# Antibody Fv substitutions against a bacterial endonuclease

Target, a bacterial endonuclease: MWFCYIVKCSDSSYYVGITKDLESRVSEHNAGYGSAYTAARRPVRLLWYEEHETRSSATKREGQIKRWRRAQKETLIAERSHSPV

Starting Fv, numbered sequentially along each chain (H: heavy, L: light; target residues unprefixed): VH: QVKLQQSGAEFVKAGASVKLSCKTSGYSSKLAITHWVKQSPGQGLEWIGEIFPFLGVINYNQKFKGKATLTVDKSSSTAYMHLNSLTSEDSAVYYCTSSRRGQSSWGQGTTVTVSS VL: DIELTQSPLSLPVSLGDQASISCTSSQSLLTSNGKDGLHWYLQKPGQSPKLLIYTEKNNFSGVPDRFSGSGSGTDFTLKISRVEAADLGIYFCSQSLKLPYTFGGGTKLEIK

In silico complex, binder last:
């Protein structure tokens, strides 16, 4: 199981990534081991994620979201995952 | 397979409060979201709210804000819904659910009967 | 809130008939991914609701192919190609696009 995710950084910027373990990855970001971008902008907070069966699928989604303008990312965060009740 | 066991029927007077429980057994992802749903014979199904402990998120249907309070005890894998200031309009079957992508499980329901 | 309207409210059938249930949304349920945030549940007598179809057209695990979902945007249909006794009960559509999540009023599938 892979995840595509969005965190909000301390400067209110968004960071998009993929991982197999959301909790561990957010902890890595906040410990300064996640990326240079997020290390300089700690703390980060998880805002959104989406499950993917393959790394390839998660990577394609990550690339798509990274190209979006801020307003489009905010729309996605607000739309919720489409899991049934 | 996740199983949800809900607490037993409640027979209470108007003005009282109740706390309903929903215990998860079997495989349960910490990424699962717990929902609560009200079923009234004349009103069908109403979403009360959700609690997502992984993100620390609780969302309520505005209709139930102030009426319902959702909590989770992670150590016992039990979700709770507290209903306050009960009226006859709160008489219903209340379900908990556990959901994530590709998975959905509903508890058996708890009947709450409020008398005047 | 997104309102879901189901039709008919009651659908009497004979076993073996085809059944068709409509759900109409007050707002489009189409997402940026081209997926619709619409789901179908069946509540059999004396039981809790159970997921039947998710994301408009995907049969949940163990749901036979005689159940099919179709539609897009605001108008959705659930079809049952050959009704069996086990299919009797109340069908609900639901949306998970926007908070608060909402359900249709239900369609009771019953024997003539």
């Amino acid at each position: 199981m892979w995840f595509c995710y969005i965190v909000k950084c301390s400067d209110s910027s968004y960071y998009v990534g993929i991982t197999k373990d959301l909790e561990s990855r957010v902890s890595e970001h906040n410990a300064g081991y996640g990326s240079a971008y997020t290390a300089a902008r700690r703390p980060v907070r998880l805002l959104w994620y989406e499950e993917h069966e393959t790394r390839s699928s998660a990577t394609k989604r990550e690339g798509q979201i990274k190209r979006w303008r801020r307003a489009q990312k905010e729309t996605l965060i607000a739309e919720r995952s489409h899991s049934p009740v | 397979q996740v199983k949800l066991q809900q607490s037993g029927a409640e027979f209470v007077k108007a003005g009282a409060s109740v706390k309903l429980s929903c215990k998860t057994s079997g495989y349960s992802s910490k990424l699962a979201i717990t929902h609560w749903v009200k079923q009234s014979p004349g009103q069908g199904l109403e979403w009360i709210g959700e609690i997502f402990p992984f993100l620390g998120v609780i969302n309520y249907n505005q209709k139930f804000k102030g009426k319902a309070t959702l909590t989770v005890d992670k150590s016992s894998s039990t979700a709770y819904m507290h209903l306050n200031s009960l009226t006859s309009e709160d008489s219903a079957v209340y379900y908990c659910t556990s959901s994530r992508r590709g998975q959905s499980s509903w508890g058996q329901g708890t009947t709450v009967t409020v008398s005047s | 809130d997104i309102e879901l309207t189901q039709s008919p409210l009651s659908l009497p059938v004979s076993l073996g008939d085809q059944a068709s249930i409509s759900c109409t949304s007050s707002q489009s349920l189409l997402t940026s991914n081209g997926k619709d945030g619409l789901h179908w549940y069946l509540q059999k007598p004396g039981q809790s609701p159970k997921l039947l179809i998710y994301t408009e057209k995907n049969n949940f695990s163990g749901v036979p192919d005689r159940f099919s979902g179709s539609g897009s945007g605001t108008d959705f249909t659930l079809k049952i190609s050959r009704v069996e006794a086990a299919d009797l009960g109340i069908y609900f559509c639901s949306q998970s696009l926007k908070l608060p999540y909402t359900f249709g009023g239900g369609t009771k599938l019953e024997i003539k």

All structures and outcomes here are computed, and none rests on a binding measurement.

## The target's C-terminal tail and Arg80

The first mutant has methionine in place of H:Ser99 and histidine in place of L:Leu97, and predicted affinity is essentially unchanged. Methionine trades a hydrogen bond to the Pro84 backbone for packing against that residue. Histidine gives up leucine's contact with Glu79 and only grazes Arg80, while H:Arg101 loses Glu51 and Ser83. The starting Fv remains the working design.

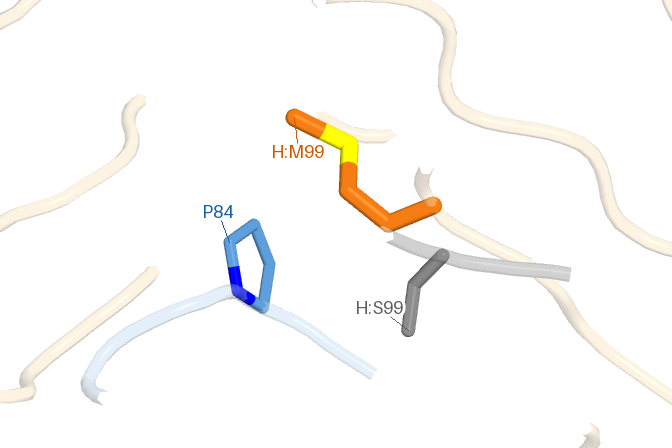
Methionine in place of H:Ser99 beside Pro84, with the old side chain gray, the new one orange and the target blue. The close-ups each come from a single predicted structure, whose polar contacts are dashed; a bond that most other predictions lack is treated as absent in the text.

With aspartate in place of both H:Glu50 and L:Leu99, the next mutant ranks about level. The shorter acid at H:50 keeps the salt bridge to Arg80, and L:Asp99 adds another while still packing there. Extra negative charge around this arginine brings no evident gain, and neither substitution is kept.

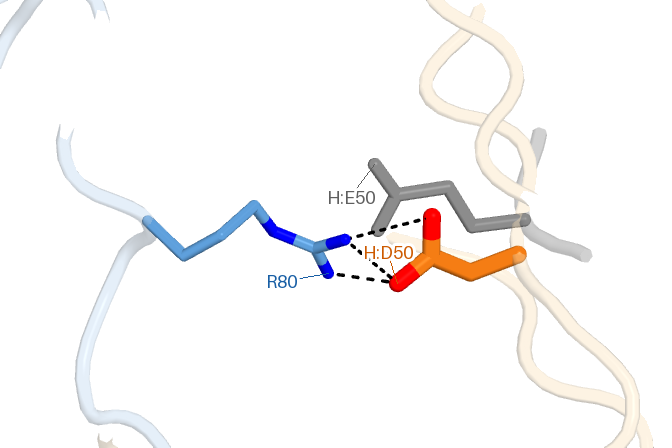
Aspartate in place of H:Glu50, shown with Arg80.

## The strand around Tyr49 and its neighbours

Phenylalanine in place of H:Leu55, with aspartate in place of both H:Ser104 and L:Ser32, weakens predicted binding. Previously the leucine lay against Leu46, H:Ser104 hydrogen-bonded to the Val85 backbone, and L:Ser32 brushed Trp68 and Glu79. The mutant cannot be placed reliably on the target, so the cause is unresolved.

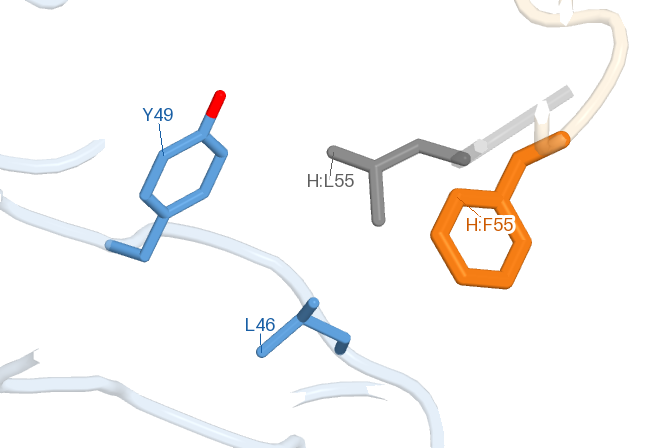
Phenylalanine in place of H:Leu55, overlaid on the earlier pose with Leu46 and Tyr49.

Glutamate in place of both H:Ile33 and H:Phe52, with asparagine in place of H:Ser99, increases predicted affinity. H:Glu33 forms a salt bridge with Arg80, which isoleucine scarcely reached. H:Glu52 still packs against Tyr49 and adds a hydrogen bond, while H:Asn99 keeps the bond to the Pro84 backbone and adds packing. H:Leu55 extends onto Leu47 and Tyr49, although contacts with Phe3 and Leu22 and a salt bridge to Glu23 are lost. Better polar pairing may explain the gain, and all three substitutions enter the working design.

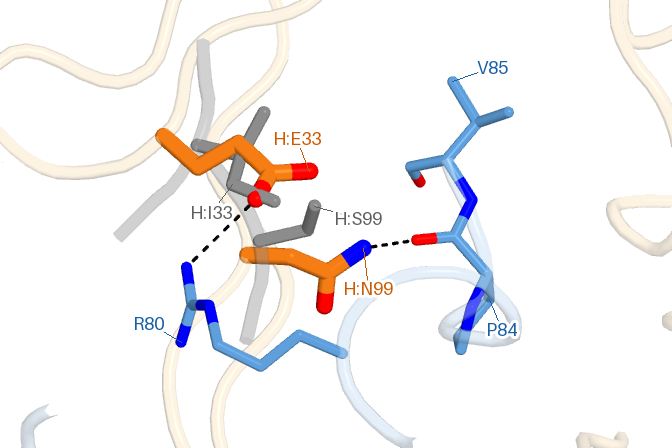
Asparagine in place of H:Ser99 and glutamate in place of H:Ile33, with Arg80, Pro84 and Val85.

A mutant with proline in place of H:Glu33, tyrosine in place of H:Asn99 and serine in place of L:Leu97 ranks much the same. The H:33 salt bridge disappears, and tyrosine lies against Ser83 and Pro84 without the backbone bond. L:97 remains marginal to His82. New contacts with Leu22, Glu23 and Glu79 may compensate for the losses. The working design stands.

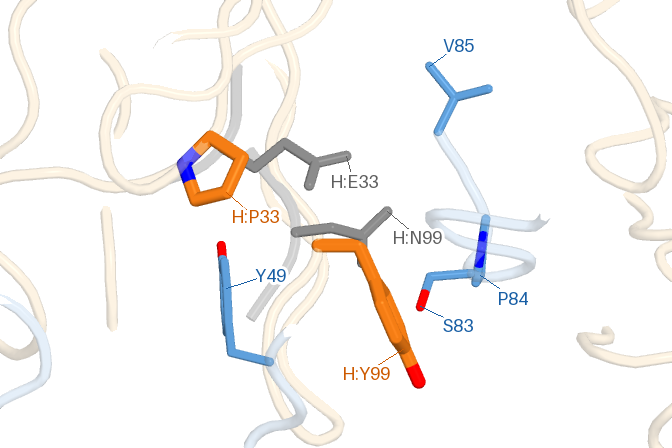
Tyrosine in place of H:Asn99 and proline in place of H:Glu33, with Tyr49, Ser83, Pro84 and Val85.

Asparagine in place of H:Leu55, with glycine in place of both H:Asn99 and H:Ser104, ranks lower. The leucine had packed against Leu46, Leu47, Tyr49 and Arg80, H:Asn99 had held Pro84, and H:Ser104 had only skimmed Val85. No dependable pose emerges. A polar amide may suit the leucine's largely nonpolar site poorly, but the glycines could also loosen the third heavy-chain loop.

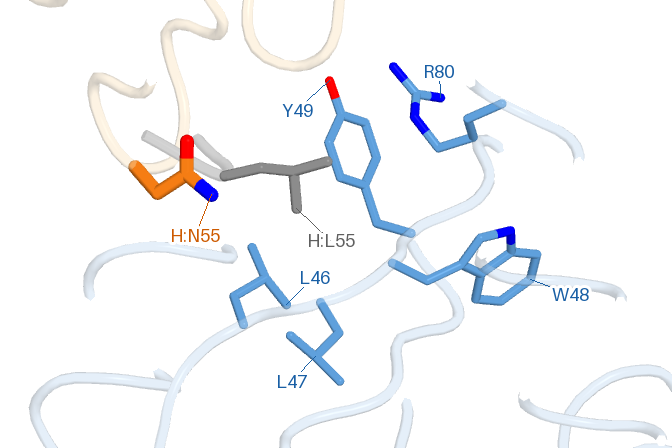
Asparagine in place of H:Leu55, overlaid on the earlier pose with Leu46, Leu47, Trp48, Tyr49 and Arg80.

With phenylalanine in place of both H:Leu55 and L:Tyr54, predicted affinity decreases sharply. The pose is again too uncertain to show new contacts. L:Tyr54 had only a glancing contact with Pro84, so suspicion falls on H:55, where a rigid ring may fit the strand less well than leucine. That substitution is never tested alone, however.

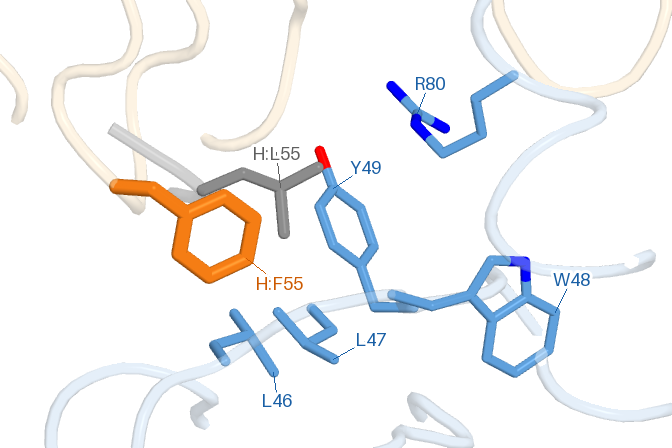
Phenylalanine in place of H:Leu55, overlaid on the earlier pose with Leu46, Leu47, Trp48, Tyr49 and Arg80.

## The light chain along Glu79 to Val85

Leucine in place of H:Phe54, arginine in place of L:Asn33 and aspartate in place of L:Tyr101 leave predicted binding about as it was. Leucine preserves the packing on Glu23 and Tyr49. Where asparagine hardly reached Thr75 and Glu79, arginine pairs with Glu79 but approaches the like charge of Arg61. Aspartate still contacts Val85 but drops the bond to the Ser81 backbone, and H:Glu33 loses its salt bridge. Gains and losses may cancel, and nothing is retained.

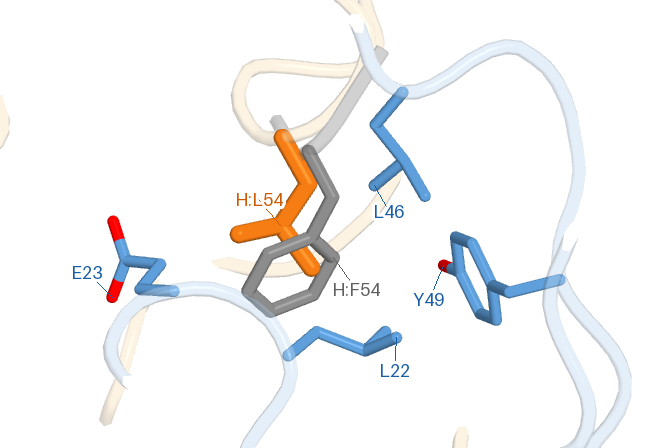
Leucine in place of H:Phe54, with Leu22, Glu23, Leu46 and Tyr49.

Tyrosine in place of H:Arg100, glutamate in place of L:Asn33 and arginine in place of L:Tyr101 give no clear change in rank. Tyrosine replaces the Glu51 salt bridge with a hydrogen bond and packing, and glutamate settles against Thr75. L:Arg101 keeps the Ser81 and Val85 contacts and bonds to the Ser83 backbone, but L:Ser96 loses its own bond there, which suggests an exchange of partners with little net benefit. The working design stays.

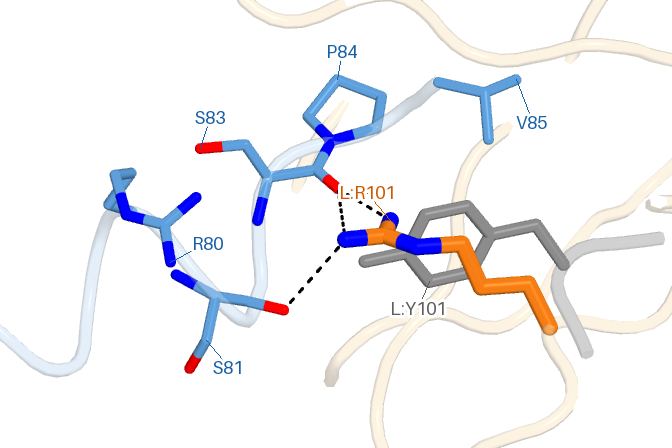
Arginine in place of L:Tyr101, with Arg80, Ser81, Ser83, Pro84 and Val85.

Predicted binding is stronger with isoleucine in place of L:Gly37 and valine in place of L:Tyr101. Isoleucine packs against His82 from a position that had no steady contact, while L:Thr31 releases that residue. Valine forfeits the Ser81 bond but stays against Val85, whose backbone gains hydrogen bonds from H:Ser104 and H:Trp106. The pair may seat the tail more snugly, and both join the working design.

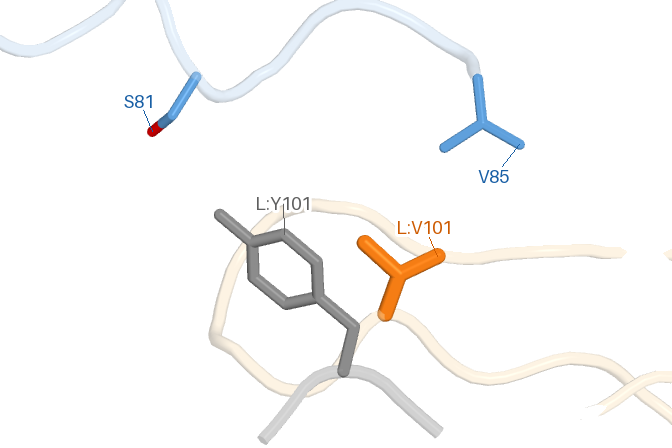
Valine in place of L:Tyr101, with Ser81 and Val85.

The mutant with glycine in place of H:His35 and arginine in place of L:Ser96 ranks lower. Glycine removes a side chain that packed against Val85. Arginine still touches His82, but bonds to the Ser81 backbone where serine held those of His82 and Ser83. H:Asn99, H:Ser104 and H:Trp106 also lose their bonds to Pro84 and Val85, suggesting that the tail has shifted in its pocket.

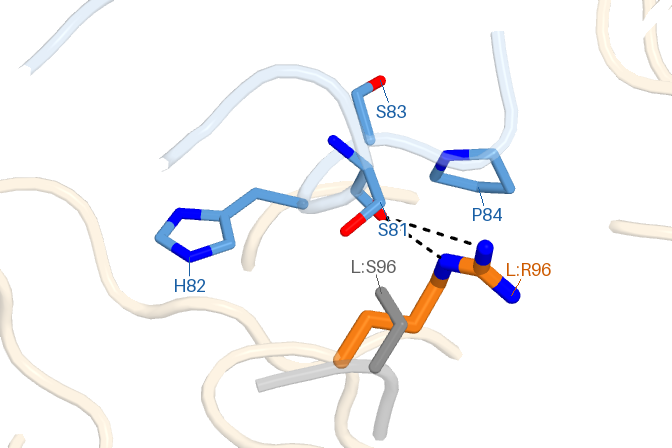
Arginine in place of L:Ser96, with Ser81, His82, Ser83 and Pro84.

## Tyr49 and the acidic side chains

Aspartate in place of H:Glu52 and asparagine in place of H:Arg100 hold predicted affinity roughly steady. Aspartate reproduces both the hydrogen bond and the packing at Tyr49. Asparagine keeps the packing on Glu51 and exchanges the salt bridge for a hydrogen bond, so a charge at H:100 appears dispensable. Neither is carried forward.

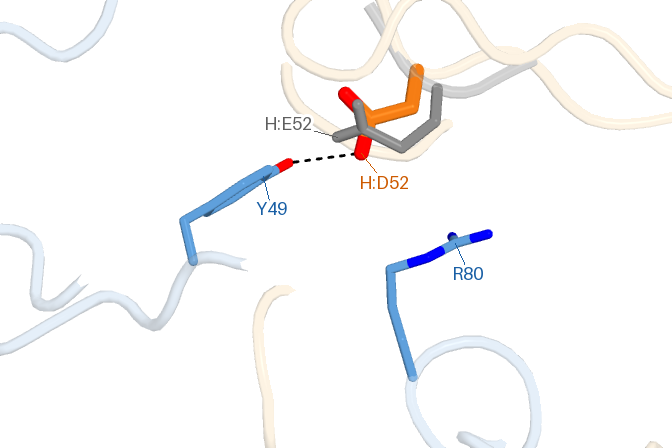
Aspartate in place of H:Glu52, with Tyr49 and Arg80.

With alanine in place of H:Tyr27, tryptophan in place of H:Arg100 and valine in place of H:Ser104, predicted binding is weaker. Alanine loses a faint contact with Met1. Tryptophan packs on Glu51 without the polar bond that arginine, tyrosine and asparagine each supply. Valine, lacking a hydroxyl, gives up the bond to the Val85 backbone and only brushes the tail. Either polar loss could contribute.

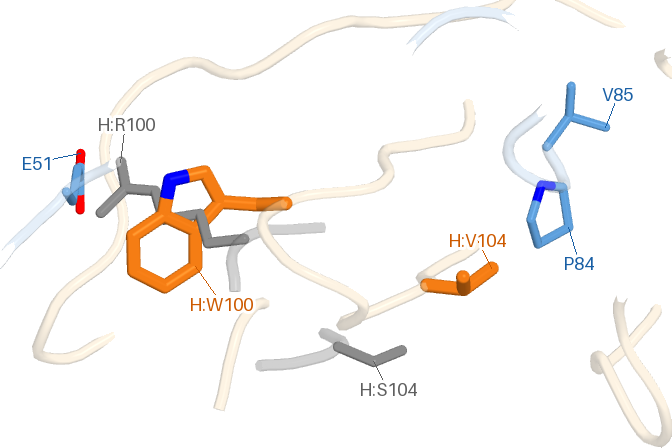
Tryptophan in place of H:Arg100 and valine in place of H:Ser104, with Glu51, Pro84 and Val85.

Valine in place of H:Phe54 and glutamine in place of H:Arg101 yield a mutant that ranks higher. Valine lets go of Glu23 but stays on Tyr49. Arginine had no stable partner in the working design, whereas glutamine packs against the target's Glu50 and Glu51 and bonds to the Glu51 backbone. H:Tyr27 now meets Glu53, H:Ser28 hydrogen-bonds to Glu51, and L:Lys35 forms a salt bridge with Glu79. A closer fit along the strand may underlie the gain, and both substitutions pass into the working design.

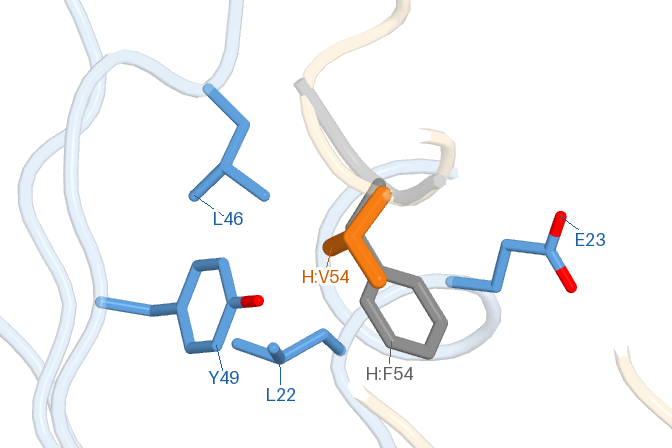
Valine in place of H:Phe54, with Leu22, Glu23, Leu46 and Tyr49.

Glycine in place of H:Ser28, lysine in place of L:Thr31 and isoleucine in place of L:Val101 bring a large decrease in predicted affinity. Glycine cannot make serine's bond to Glu51, and the nearby contacts with the target's Glu50 and Glu53 vanish too. Where threonine only skimmed His82, lysine packs against it and pairs with Glu79, but L:Lys35 loses that salt bridge. Isoleucine contacts Val85 as valine did. Weakened contact with the strand is a plausible cause, though no substitution is isolated.

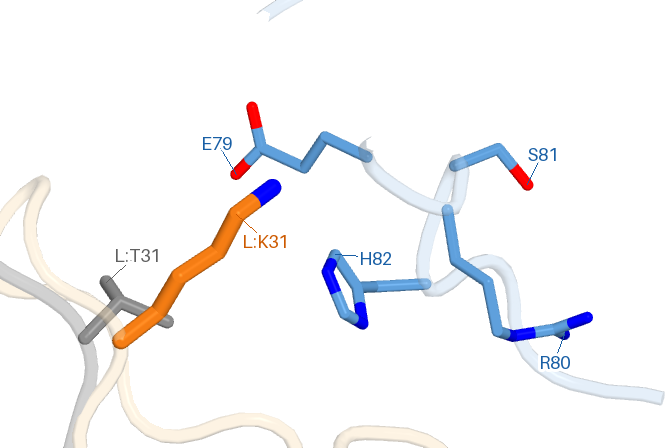
Lysine in place of L:Thr31, with Glu79, Arg80, Ser81 and His82.

## The whole interface

The best design carries H:Glu33, H:Glu52, H:Val54, H:Asn99, H:Gln101, L:Ile37 and L:Val101. It ranks far higher than the starting Fv, and its interface is predicted with moderate confidence.

Final Fv: VH: QVKLQQSGAEFVKAGASVKLSCKTSGYSSKLAETHWVKQSPGQGLEWIGEIEPVLGVINYNQKFKGKATLTVDKSSSTAYMHLNSLTSEDSAVYYCTSNRQGQSSWGQGTTVTVSS VL: DIELTQSPLSLPVSLGDQASISCTSSQSLLTSNGKDILHWYLQKPGQSPKLLIYTEKNNFSGVPDRFSGSGSGTDFTLKISRVEAADLGIYFCSQSLKLPVTFGGGTKLEIK

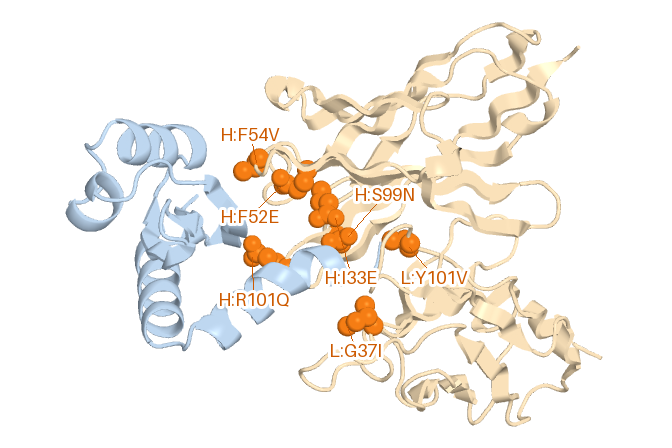
The final complex, with the target pale blue, the binder pale orange and side chains that differ from the start as orange spheres.

The predictions favor a binder that encloses the target's tail while gripping the strand from Leu46 to Glu51, although every inference comes from combined substitutions. The tail suits packing from L:Ile37 on His82 and from H:His35, L:Val101 and L:Phe103 on Val85. Its backbone takes hydrogen bonds from L:His39, L:Tyr41, L:Ser96, H:Asn99 and H:Trp106.

Along the strand, the favored arrangement is leucine at H:55, a compact nonpolar residue at H:54 and an acid at H:52 for Tyr49. Glu51 is best met by polar partners at H:28, H:100 and H:101, which need not be charged. Acids at H:33 and H:50 pair with Arg80, and L:Lys35 pairs with Glu79, but further salt bridges to these residues bring no evident benefit.

The predictions argue against replacing H:Leu55 or H:Ser104, cutting H:Ser28 or H:His35 back to glycine, and placing a bulky arginine at L:96 beside the tail.